Researcher: The target is a bacterial acylphosphatase: MKTVRILLSGIVQGVGFRYFAYRKAKKMGVTGYVRNLADGRVEVVAEAEDSVLNDFINEIENGPPFAYVSKVELEELSPVHFDSFEIRY

The starting nanobody, numbered sequentially along its chain: QVQLQESGGGLVQPGGSLRLSCAASGFTIGDYVTSWVRQAPGEGREWVSSILPGNGATYYADSVKGRFTIARDNVKNTLYLLMDSLKSDDTAVYYCARIVETDYGPSPSWGQGTQVTVSS

A model of the two together, with the target as the first chain:
Amino acid sequence: MKTVRILLSGIVQGVGFRYFAYRKAKKMGVTGYVRNLADGRVEVVAEAEDSVLNDFINEIENGPPFAYVSKVELEELSPVHFDSFEIRY
Amino acid sequence: QVQLQESGGGLVQPGGSLRLSCAASGFTIGDYVTSWVRQAPGEGREWVSSILPGNGATYYADSVKGRFTIARDNVKNTLYLLMDSLKSDDTAVYYCARIVETDYGPSPSWGQGTQVTVSS
């Protein structure tokens, strides 16, 4: 069980990225949240078993159509124990 | 009613230049991600370039970096693609698109396209 903060830069807002992340998380059993940041980045905080989490990060880096992820920054966090995956506004 | 009308395509020799235009109506072009996408004969659509709403940050496919420039004129509500150093591989129908975020992902509105042909 590991918790990571994922910061995504590029064409990541306005292209359905948050719902893309939400759908992937629900399918893969990942908990946490996704939100748009005021600086134009997308923040994903994800919690899952290590192998699931690595697979999820790879899926997120691909993005939905018309997205272009130019940079990914990862930071490991202390476990939070999220109950679900949510889109935060 | 959202409409996008591309123009400026044509026949050009390798090394030549073209400027494509995309006149938008029914929406404010600066409020959306807007993109150029191309389709060569017998191929799928290939993303070329996008410009972001607001400050207008621009992004390019590797195949066109350094040769193509996307630009936006908010007064004329028009998107441009300035193409330099054209190669035969750039031959395609070029489309502009407005991207809207939905619960099912991005939803593009397309123009009808303009043909660019690069041949000697």

Modeller: Every structure and effect on binding here is a computed prediction, not a measurement.

Researcher: In the first step, how do the binder substitutions Val33→Thr and Pro108→Met affect binding?

Modeller: Predicted binding suffers greatly. In the parent, the best design so far, Val33 in CDR1 rests against the target's Ile11 and Val15, and Pro108 in CDR3 against its Phe66. The variant has no reliable pose. A hydroxyl may be unwelcome among those nonpolar side chains, but either substitution could be responsible, and neither is kept.

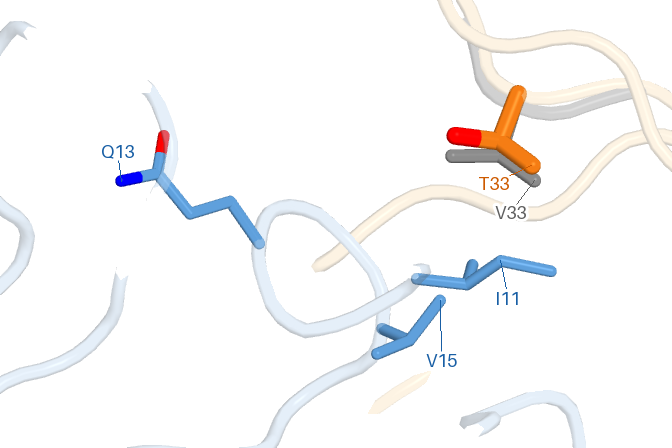
Val33→Thr overlaid on the parent's pose, with the old side chain gray, the new one orange and target Ile11, Gln13 and Val15 blue. In every panel, a dashed line is a polar contact in that particular model; the discussion ignores those that don't recur across predictions.

Researcher: Is the Glu101→Thr variant going to bind the target worse?

Modeller: Yes, far worse in the prediction, so the parent stays. Its Glu101, in CDR3, forms a salt bridge with target Arg18, lies against target Gly14 and Gly16, and hydrogen-bonds to the Gly14 backbone. The variant cannot be placed with confidence, plausibly because threonine lacks both the charge and the reach.

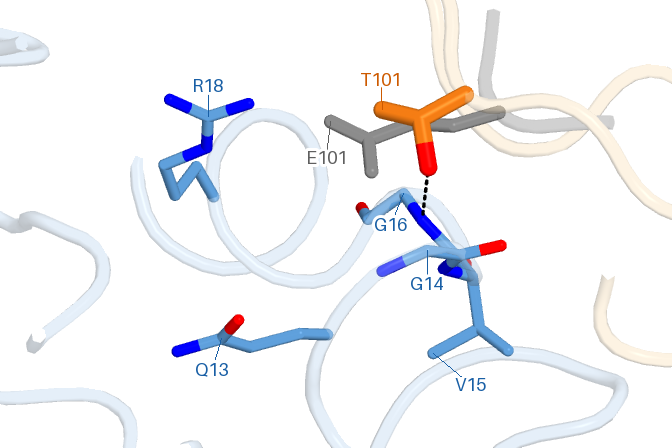
Glu101→Thr beside target Gly14, Gly16 and Arg18.

Researcher: What affinity change is expected from Tyr59→Asn with Pro106→Glu?

Modeller: A large predicted decrease, and both are dropped. Tyr59 in CDR2 covers target Gly10, Ile11 and Tyr68, while Pro106 in CDR3 meets target Val15, Pro65 and Phe66. No dependable arrangement emerges for the variant. Losing the aromatic ring could hurt, as could bringing a charge to a nonpolar patch.

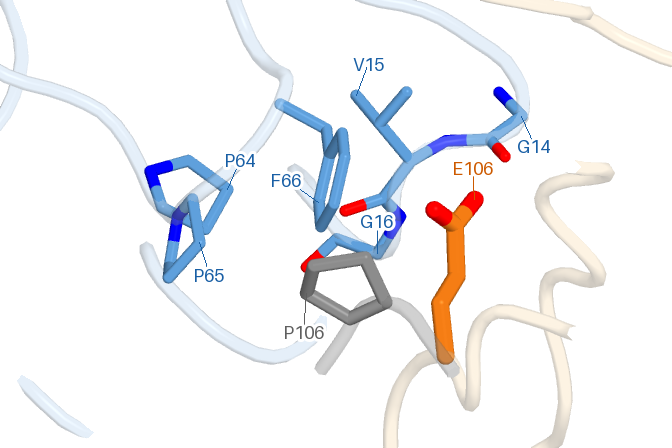
Pro106→Glu overlaid on the parent's pose, near target Val15, Pro65 and Phe66.

Researcher: Could Tyr59→Trp weaken the interaction?

Modeller: Yes, it is predicted to weaken it, so tyrosine stays. Tryptophan is also aromatic, but its larger ring system may not fit where tyrosine meets target Gly10, Ile11 and Tyr68. The variant's pose is too uncertain to confirm that.

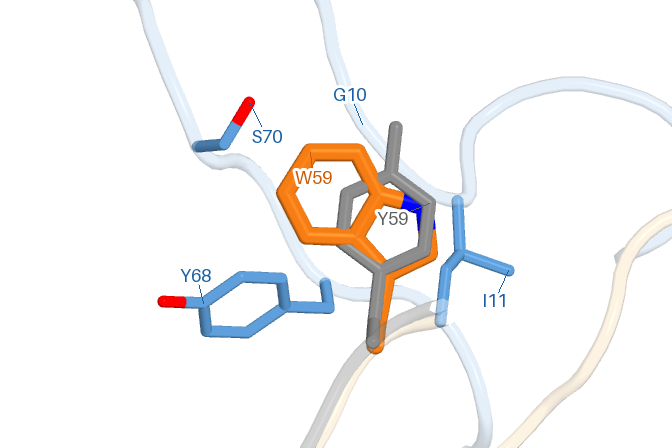
Tyr59→Trp with target Gly10, Ile11, Tyr68 and Ser70.

Researcher: Characterise the effect of Glu101→His on binding.

Modeller: Strongly unfavourable in the prediction, and it is discarded. The complex has no well-defined pose. Histidine can form hydrogen bonds but offers target Arg18 no negative charge. Together with the threonine result, this suggests that polarity alone is insufficient here.

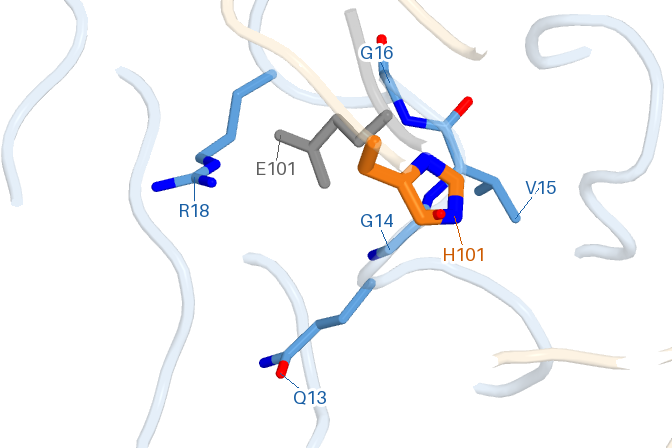
Glu101→His overlaid on the parent's pose, near target Gly14, Gly16 and Arg18.

Researcher: Will a variant with Asp103→Ser and Pro106→Leu bind worse?

Modeller: Yes, it is expected to, and the parent stands. In its CDR3, Asp103 touches target Tyr19, and Pro106 sits against target Val15, Pro65 and Phe66. Leucine keeps the nonpolar character but changes the shape and frees the backbone, while serine removes a charge. Without a trustworthy pose or either substitution alone, the cause stays open.

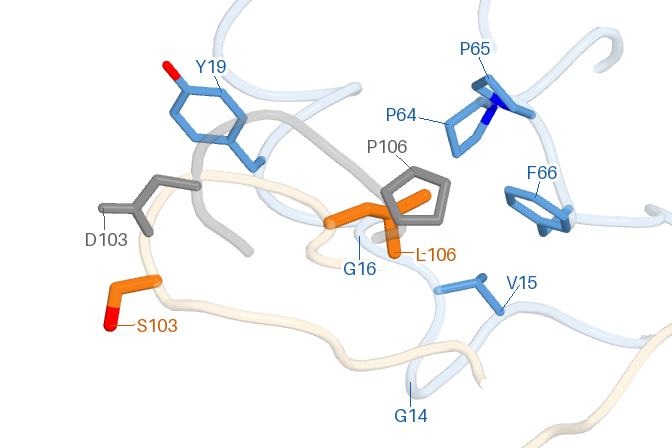
Pro106→Leu and Asp103→Ser with target Val15, Tyr19, Pro65 and Phe66.

Researcher: What is the expected affinity change for Val100→Glu with Pro106→Gln?

Modeller: A predicted increase, and this variant becomes the parent. Where proline offered only packing, Gln106 hydrogen-bonds to the backbone of target Val15 and Pro65 while still resting on Pro65. Its neutral amide seems well suited to exposed loop backbone. Position 100, also in CDR3, only grazes target Gly14 as either residue, though no step separates the two substitutions.

Elsewhere, binder Ser35 and Ala97 gain contact with target Phe66. Binder Glu101 loses its hydrogen bond to target Gly14, and binder Asp103 its contact with target Tyr19.

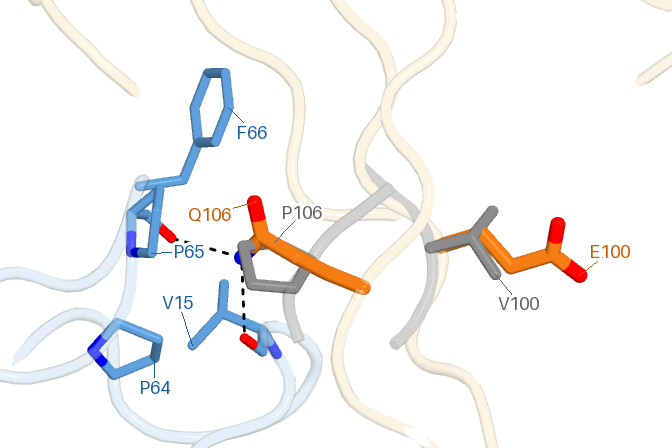
Pro106→Gln and Val100→Glu with target Val15, Pro64, Pro65 and Phe66.

Researcher: Could Ile99→Phe with Glu101→Tyr weaken the interaction?

Modeller: Yes, the predicted weakening is severe, and neither is carried forward. The parent's Ile99, in CDR3, touches target Val15 and Phe66. Its Glu101 pairs with target Arg18 and now hydrogen-bonds to the backbone of target Gly16. The variant finds no convincing placement. Losing the acid fits the earlier steps, but two added rings may also crowd the site.

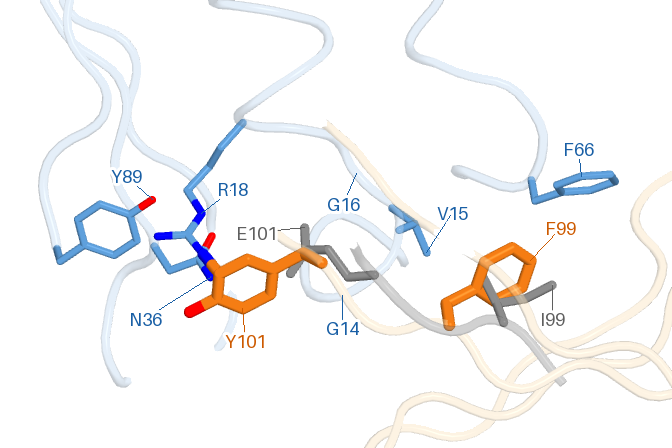
Glu101→Tyr and Ile99→Phe with target Val15, Gly16, Arg18 and Phe66.

Researcher: What effect does Pro108→Ala have on binding?

Modeller: Predicted binding is essentially unaltered, and the parent keeps proline. Alanine contacts target Phe66 as proline does, which suggests that the rigid ring is dispensable and a small nonpolar group can do similar work.

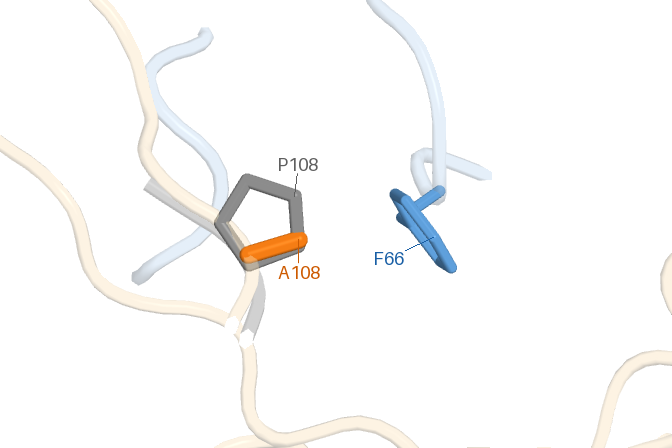
Pro108→Ala beside target Phe66.

Researcher: Is the Gly105→Asn variant going to bind worse?

Modeller: Yes, modelled binding is far worse, so glycine remains. This CDR3 residue only brushes target Val15, Gly16 and Tyr19, and the variant's placement is unresolved, so contacts do not explain the loss. There may be no room for a side chain, or the loop may need backbone angles that favor glycine.

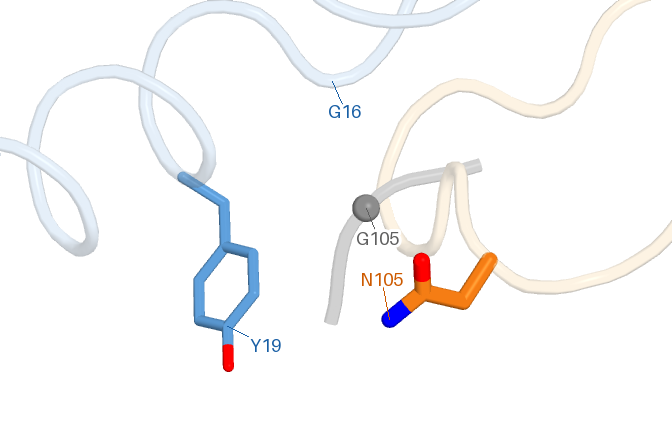
Gly105→Asn overlaid on the parent's pose, near target Gly16 and Tyr19.

Researcher: How is affinity expected to change with Leu52→Met and Gln106→Trp?

Modeller: It is predicted to decrease, and the pair is set aside. Met52 in CDR2 touches target Ile11, as leucine does. Trp106 spreads over target Gly16, Pro64, Pro65 and Phe66 but lacks glutamine's hydrogen bonds to the backbone, and binder Ser35 and Ala97 lose contact with Phe66. Broader packing may be a poor trade for those interactions, although methionine could contribute too.

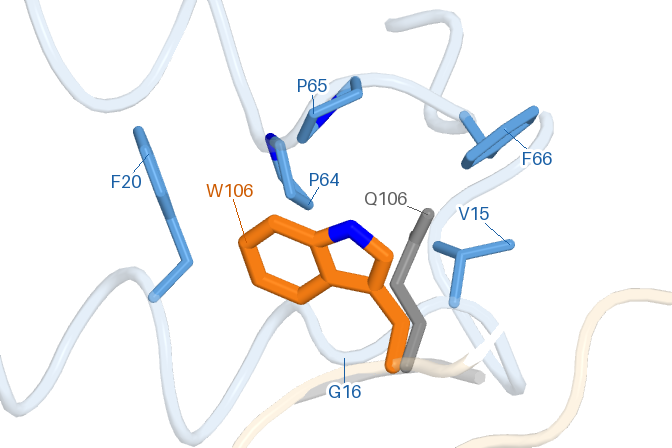
Gln106→Trp with target Gly16, Pro64, Pro65 and Phe66.

Researcher: Could Val33→Lys with Gly105→Asp weaken the interaction?

Modeller: Yes, sharply, according to the prediction, so the parent is unchanged. No credible pose is available. Lysine brings a long, charged side chain to where valine meets target Ile11 and Val15, and aspartate replaces a glycine that already seems sensitive to substitution. Either might be enough.

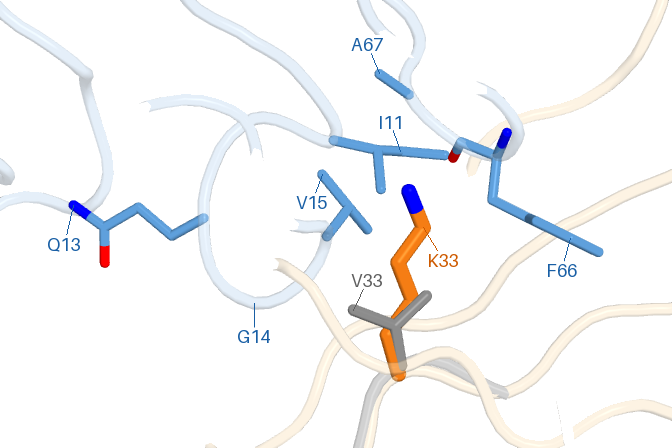
Val33→Lys overlaid on the parent's pose, near target Ile11, Val15 and Phe66.

Researcher: Characterise the effect of Tyr59→Ser.

Modeller: Computed binding suffers badly, and tyrosine is retained. The variant's contacts cannot be assigned reliably, but serine is probably too small to span target Gly10, Ile11 and Tyr68. Since tryptophan also falls short, the site appears to favor a ring of about tyrosine's size.

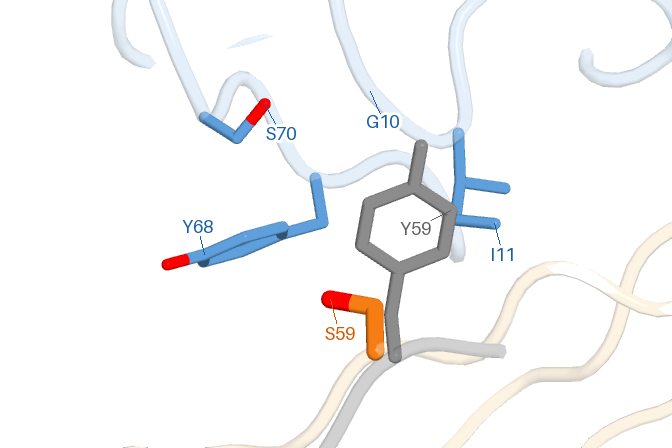
Tyr59→Ser with target Gly10, Ile11, Tyr68 and Ser70.

Researcher: Will the Pro108→Val variant bind the target worse?

Modeller: No, it is predicted to bind far better, and it becomes the parent. Both residues lie against target Phe66, so the contacts alone do not account for the gain. Valine's branched side chain may fit the ring more fully. Simply removing proline is an unlikely explanation, because alanine makes little difference.

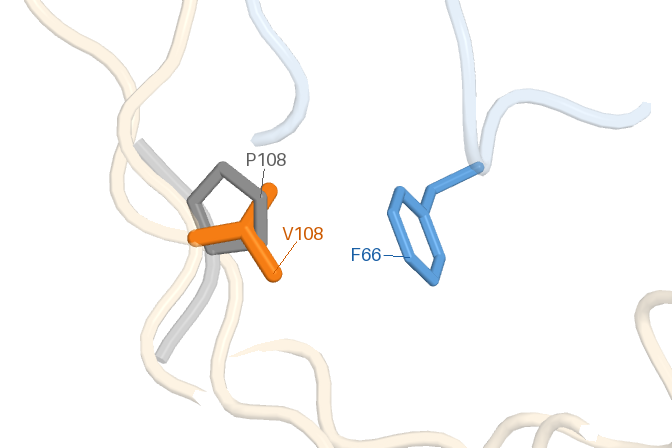
Pro108→Val beside target Phe66.

Researcher: What is the expected affinity change for Glu101→Asp?

Modeller: A predicted decrease, so glutamate stays. Aspartate keeps the salt bridge with target Arg18, the contact with Gly14 and the hydrogen bond to the Gly16 backbone, but no longer packs against Gly16. Binder Tyr104 also loses contact with target Tyr19, while binder Gln106 gains packing against target Val15. The loss is milder than with threonine or histidine, suggesting that charge matters most and glutamate's extra length improves the fit.

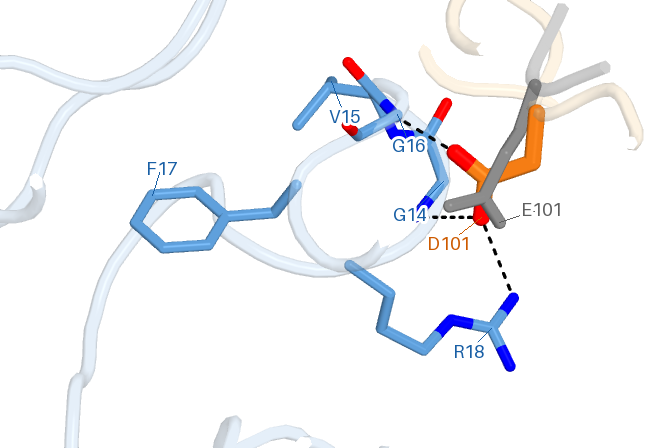
Glu101→Asp with target Gly14, Gly16 and Arg18.

Researcher: Could Ile99→Pro weaken the interaction?

Modeller: Yes, the modelled interaction is weaker, and isoleucine is kept. Proline still touches target Val15 and Phe66. However, binder Glu101 trades its hydrogen bond to target Gly16 for a backbone-to-backbone one with Gly14, and binder Tyr104 parts from target Tyr19. Proline's constrained backbone may reshape CDR3 beyond its own position.

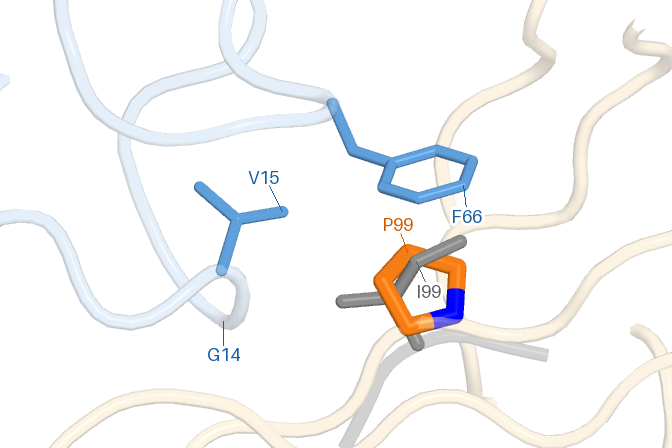
Ile99→Pro with target Gly14, Val15 and Phe66.

Researcher: Which design is best overall?

Modeller: The one carrying Val100→Glu, Pro106→Gln and Pro108→Val. It is predicted to bind far better than the start, with moderate confidence in its interface.

Its sequence is: QVQLQESGGGLVQPGGSLRLSCAASGFTIGDYVTSWVRQAPGEGREWVSSILPGNGATYYADSVKGRFTIARDNVKNTLYLLMDSLKSDDTAVYYCARIEETDYGQSVSWGQGTQVTVSS

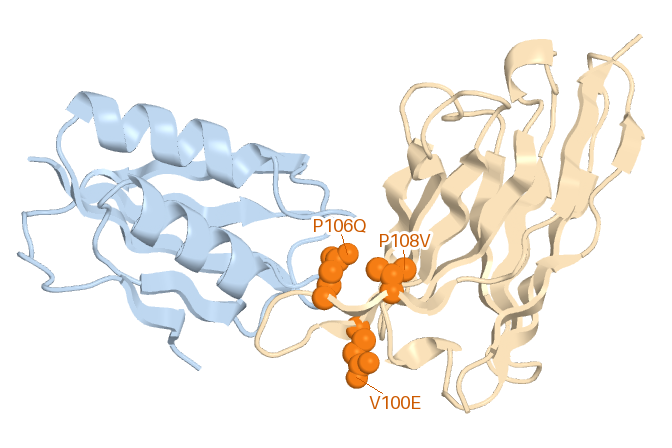
The whole final complex, with the target pale blue, the binder pale orange and the side chains that differ from the start as orange spheres.

Researcher: What does this target want from a binder?

Modeller: The predictions favor close, largely nonpolar cover of its exposed hydrophobic loop residues. Target Phe66 is surrounded by binder Ser35, Ala97, Ile99 and Val108, plus framework Val37 and Trp110, and valine serves better at 108 than proline or alanine. Binder Val33 and Ile99 cover target Val15, while Val33, Leu52 and Tyr59 cover target Ile11, with tyrosine preferred over serine or tryptophan.

They also favor two polar anchors in CDR3: glutamate at 101, reaching target Arg18 and the Gly16 backbone, and glutamine at 106, bonding to the backbone of target Val15 and Pro65. The support for glutamine comes only from paired substitutions.

In the binder, they argue against removing or shortening the acid at 101, putting proline at 99, or replacing Gly105 with asparagine. Polar or charged residues at 33, aspartate at 105 and bulky rings at 99 or 106 also look unfavourable, though each appears only alongside another substitution.